Student: A phenylalanine on a target helix sits beneath a cluster of binder side chains. The target is a carboxymuconolactone decarboxylase family protein from Bacteroidota, and the design is a 72-residue minibinder.

Target: MKDKPPKRFQQFTEKYPEIAKAYFELGEAVHKAGPLDDRTRALVKIAISGASRQEGGFHAHVRKARMLGISKEEIQHVVLLSLPTLGFPTMMMLLSWVDDVFDKD

Starting binder: MTRAELIQIAKDFVEEYFEGVLEKLKNEEEFLDFAKMILRSDYMTELLAKFMEDNGYTNEFFDRVMRIVLLR

Tutor: That is target F24, one of several aromatics on a surface that extends to the basic R63, K64 and R66. Every structure and outcome here is computed, not measured. Each variant alters the best binder so far, the template.

Student: Binder L39 makes a backbone hydrogen bond to target K64, and L71 rests on target M67 and L68. Is it true that L39E with L71F changes binding very little?

Tutor: False; predicted binding deteriorates. Both positions keep their partners, but binder R40 loses its backbone bond to K64, and D42 leaves target G57 and A60. The cost may be indirect.

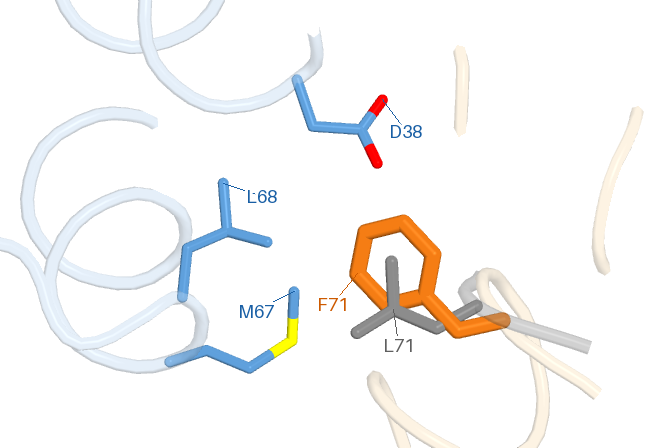
L71F beside target M67 and L68, with the old side chain gray, the new one orange and target residues blue. Dashes in these pictures mark polar contacts in a single prediction; only those that persist from model to model count as bonds in the text.

Student: Binder M37 lies against target F24. How does M37L alter the interaction?

Tutor: The modelled interaction is enhanced, so this becomes the template. L37 keeps F24 and adds target E28, while binder N59 gains target D105. The branched side chain probably fits more snugly.

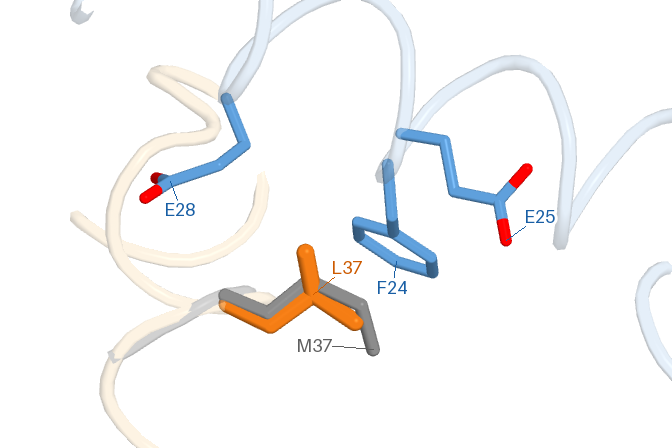
M37L beside target F24, E25 and E28.

Student: Binder D12 has no steady partner, R40 pairs with target E28 and bonds to H31, and D42 engages target H61 and K64. Should we expect improvement from D12N, R40Y and D42E?

Tutor: Yes, improvement is expected, and all three carry forward. Y40 lies across target G27, E28 and H31, and E42 keeps the H61 hydrogen bond. The salt bridges to E28 and K64 go, so ring packing may outweigh them, though no substitution is isolated.

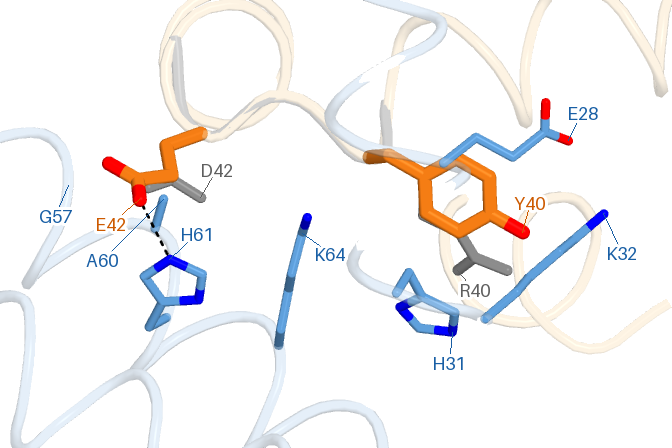
D42E and R40Y among target E28, H31, H61 and K64.

Student: Binder E16 has a backbone bond to target Q10, and I38 touches target F24. Is E16Y with I38L stronger or weaker?

Tutor: Neither; it is predicted to be about on par, and the template stays. Y16 trades the Q10 bond for contact with target P6, perhaps an even exchange, while L38 still meets F24.

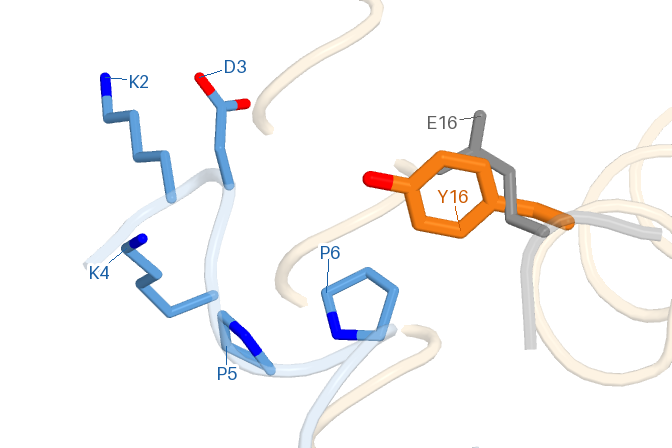
E16Y near target K4, P5 and P6.

Student: Binder E42 touches target G57 and bonds to H61. Does E42K, with I38L again over target F24, outperform the template?

Tutor: No, it is predicted to underperform badly. K42 bonds to target Q54 instead of H61, and binder S41 loses target Y23. Since L38 keeps F24 and seems tolerated in the previous variant, the charge reversal is the likelier cause.

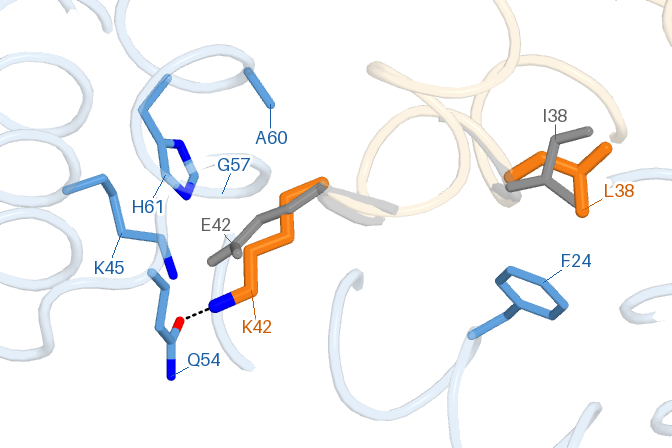
E42K and I38L with target F24, Q54, G57 and H61.

Student: Binder D63 forms a salt bridge with target R66 and touches M67. True or false: D63E makes little difference.

Tutor: False; computed binding worsens. E63 keeps the bridge but leaves M67, and binder N59 no longer leans on R66. Even with charge conserved, an extra methylene seems to disturb the fit.

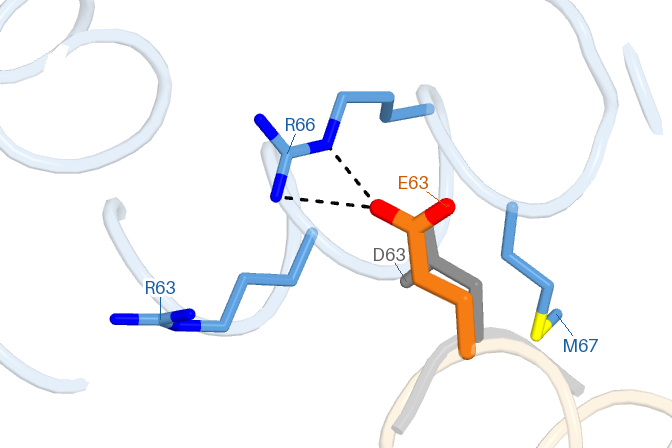
D63E beside target R63, R66 and M67.

Student: Binder E42 bonds to target H61, E46 to target R63 and the A60 backbone, and L71 touches target L68. What do E42T, E46I and L71V do?

Tutor: They diminish the predicted interaction. T42 keeps its H61 bond and V71 shifts to target M67, but I46 reaches only target G56. Isoleucine's side chain offers neither a salt bridge nor a hydrogen bond, which plausibly contributes.

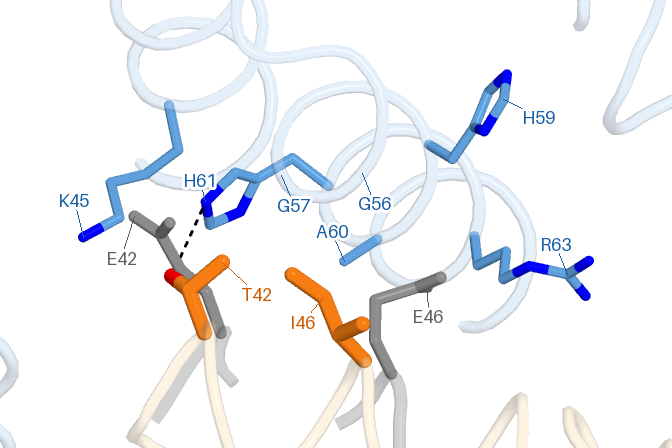
E42T and E46I near target G56, A60, H61 and R63.

Student: Binder E16 has its backbone bond to target Q10, while E19 only grazes target K4 and Q10. If we introduce E16L and E19P, should the binder improve?

Tutor: Yes, the prediction improves, and both join the template. L16 keeps the bond and adds target P6, while P19 settles against Q10. Nonpolar contact probably suits this patch, and proline may steady the binder's loop.

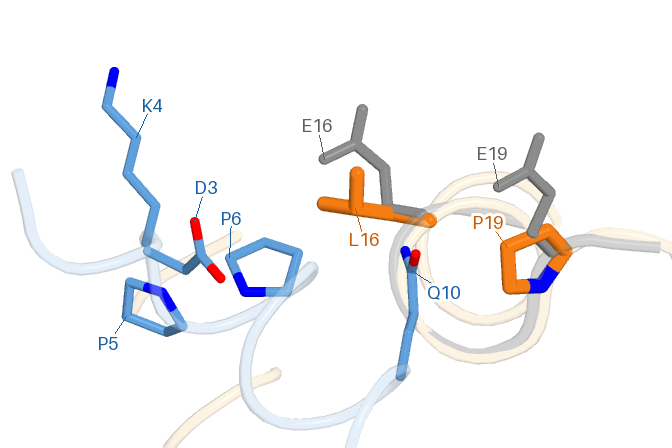
E16L and E19P near target K4, P6 and Q10.

Student: Binder I38 and M44 share target F24, M44 also meets target F9, and N59 bonds to target V101 and D105. Is the I38W, M44F, N59K variant stronger or weaker?

Tutor: Far weaker in the prediction, with no reliable placement on the target. Larger rings might crowd F24, and lysine might break the hydrogen bonds, but there are no trustworthy contacts to check.

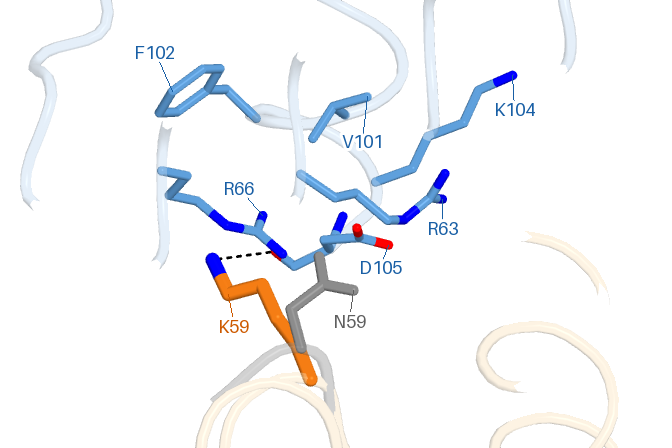
N59K near target R66, V101 and D105.

Student: Binder Y17 rests on target P6 and F9. Does Y17Q outperform the template?

Tutor: No, it is expected to underperform. Q17 only brushes target F9, Q10 and T13, and binder L16 loses its hold on P6 and Q10. The ring apparently supports its neighbour too.

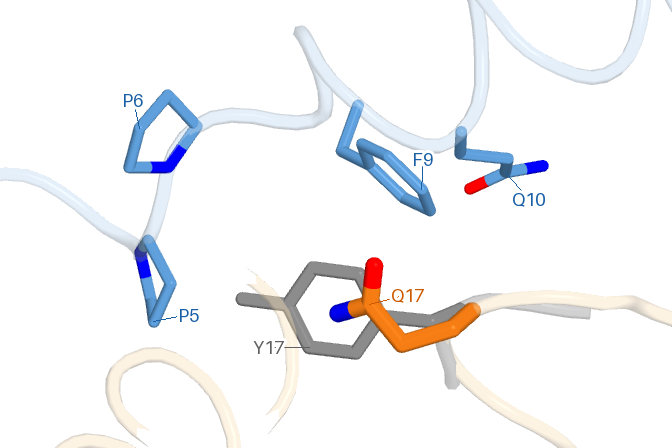
Y17Q beside target P6, F9 and Q10.

Student: Binder T45 touches target A60 and bonds to K64. Is binding much the same with T45D, plus Y17E at target P6 and F9 and I38L at target F24?

Tutor: No, predicted binding deteriorates sharply, and the binder's position becomes uncertain. Placing charges at closely packed sites may be costly, but the blame cannot be divided.

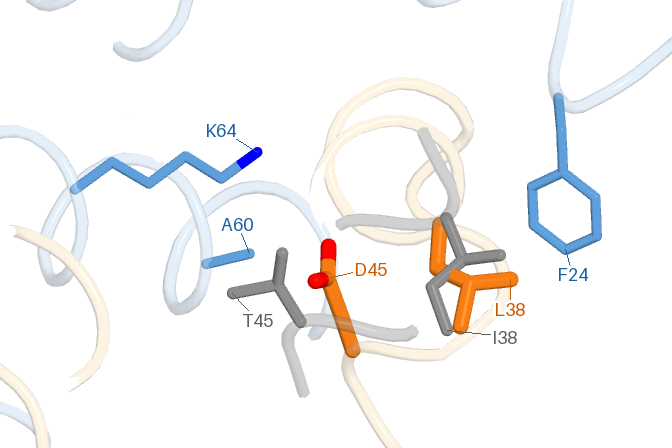
T45D and I38L, laid onto the template's pose, with target F24, A60 and K64.

Student: Binder M44 spans target F9 and F24, M66 touches target K64 and M67, and R67 bonds to that methionine's backbone. How do M44F, M66V and R67M alter things?

Tutor: The modelled interaction is greatly diminished. F44 keeps both rings, but binder Y43 loses F9. V66 no longer reaches K64, and the binder's new M67 touches target M67 without the hydrogen bond. Several losses probably add up.

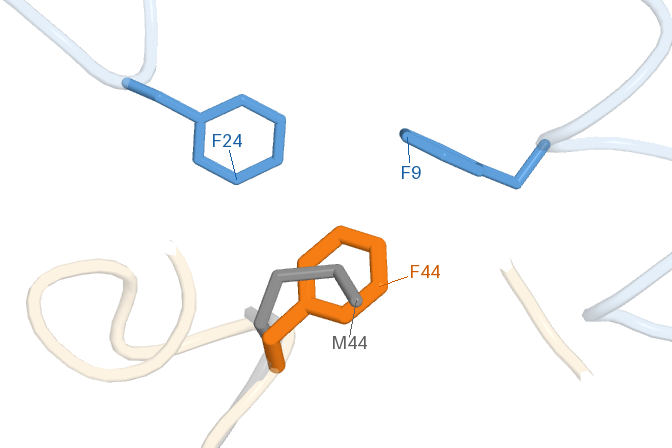
M44F with target F9 and F24.

Student: Binder L16 meets target P6 and Q10, L37 meets target F24 and E28, and L39 has its backbone bond to target K64. Should L16K, L37F and L39A help?

Tutor: No, expect a steep decline. K16 keeps only P6, and F37 swaps E28 for target E25. A39 retains its bond, but binder Y40 loses its own to K64. The bulkier ring may displace this helix, though any of the substitutions could contribute.

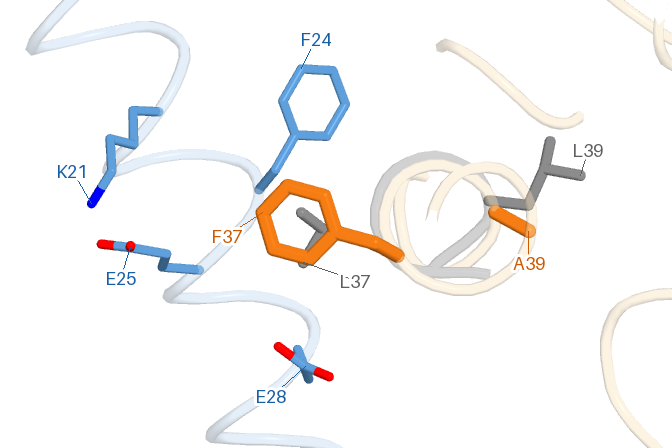
L37F and L39A with target F24, E25 and E28.

Student: Binder E42 bonds to target H61, while E46 and E53 form salt bridges with target R63 and K104. Do E42K, E46K and E53Q make a stronger or weaker binder?

Tutor: A much weaker one, by prediction, with no dependable bound arrangement. Removing acids and presenting lysines to a basic surface probably turns attraction into repulsion.

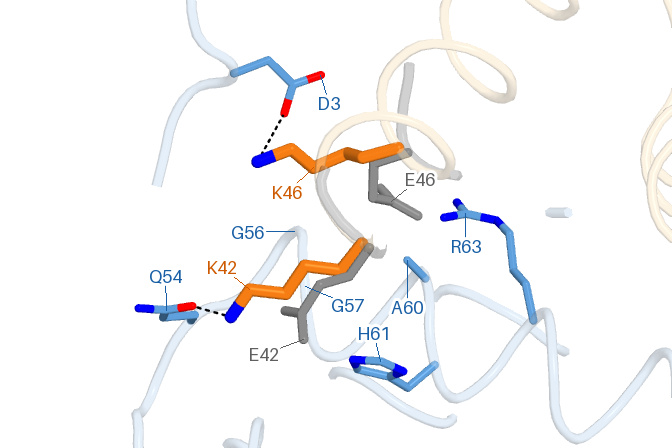
E46K and E42K near target G57, A60, H61 and R63.

Student: Binder I38 touches target F24, Y43 touches target F9, and L71 covers target M67 and L68. Does the I38Y, Y43N, L71Y variant outperform the template?

Tutor: No, it is computed to fall far short, and its placement is too uncertain to read contacts. Crowding at F24 and losing a ring against F9 are both plausible reasons.

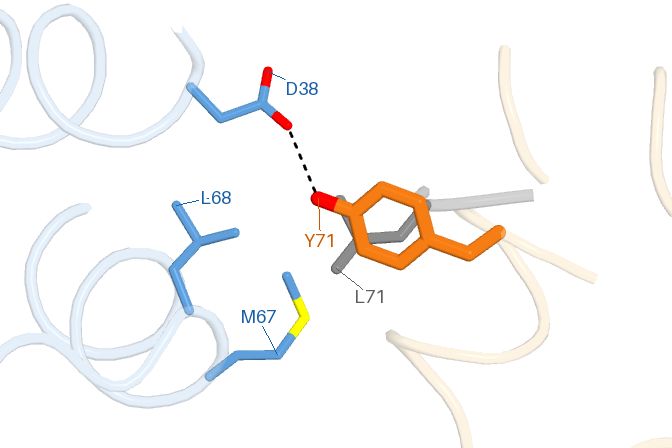
L71Y beside target D38, M67 and L68.

Student: Binder Y17 lies on target P6 and F9, F62 on target R63, and L71 on target M67 and L68. True or false: Y17W, F62V and L71A change little.

Tutor: False; predicted binding declines. W17 adds target P5, but V62 scarcely reaches R63 and A71 has no steady partner. Shrinking those side chains seems to cost more than the larger ring might offer.

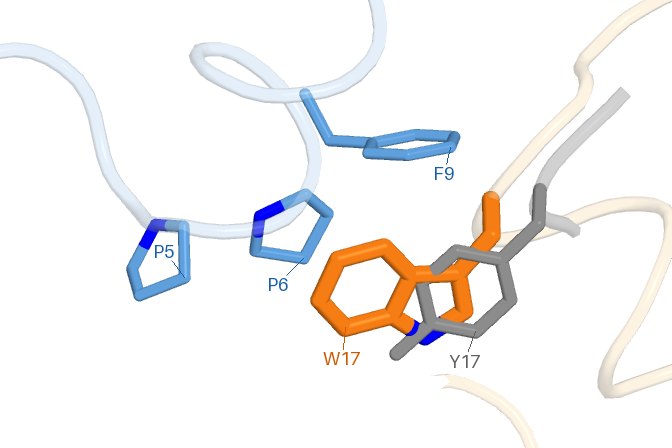
Y17W beside target P5, P6 and F9.

Student: Binder S41 bonds to target Y23 and touches F24, while E60 skims target D105. What is the effect of S41Q with E60F?

Tutor: The computed interaction is diminished. Q41 adds a bond to the Y23 backbone and F60 finds no lasting contact, while binder E46 loses target H59 and A60. A local gain may come at the expense of the wider fit.

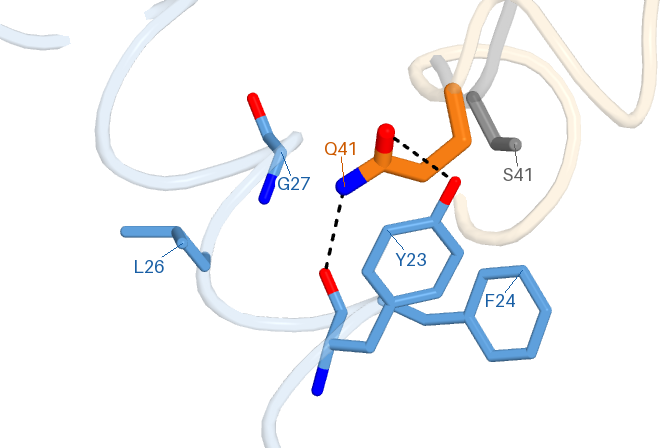
S41Q beside target Y23, F24 and G27.

Student: Which design comes out best overall?

Tutor: The one carrying D12N, E16L, E19P, M37L, R40Y and D42E. It is predicted to bind far better than the start, with a confidently modelled interface.

Its sequence: MTRAELIQIAKNFVELYFPGVLEKLKNEEEFLDFAKLILYSEYMTELLAKFMEDNGYTNEFFDRVMRIVLLR

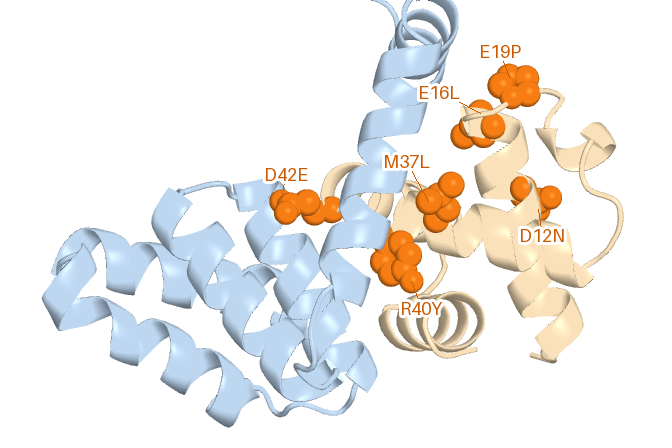
The whole final complex, with the target pale blue, the binder pale orange and side chains that differ from the start as orange spheres.

Student: So what does this target want from a binder?

Tutor: Around target P6, F9 and F24, the predictions favor well-fitted nonpolar side chains: binder L16, rings at 17, 18 and 43, and moderately sized L37, I38 and M44, with P19 against target Q10. Only the preferences at 17 and 37 rest on single substitutions.

In the middle, they favor binder Y40 across target G27, E28 and H31, small S41 at target Y23, and T45 at target K64. Acids suit the target's histidine and basic residues: binder E42 at H61, E46 at R63, E53 at K104 and the short D63 at R66. Binder F62, M66, R67 and L71 cover the target stretch from R63 to L68.

Variants are predicted to fare worse when they put lysine at binder 42 or 46, add rings around target F24, remove the ring at binder 17, or trim binder 62, 66 or 71, although most of that evidence comes from combined substitutions.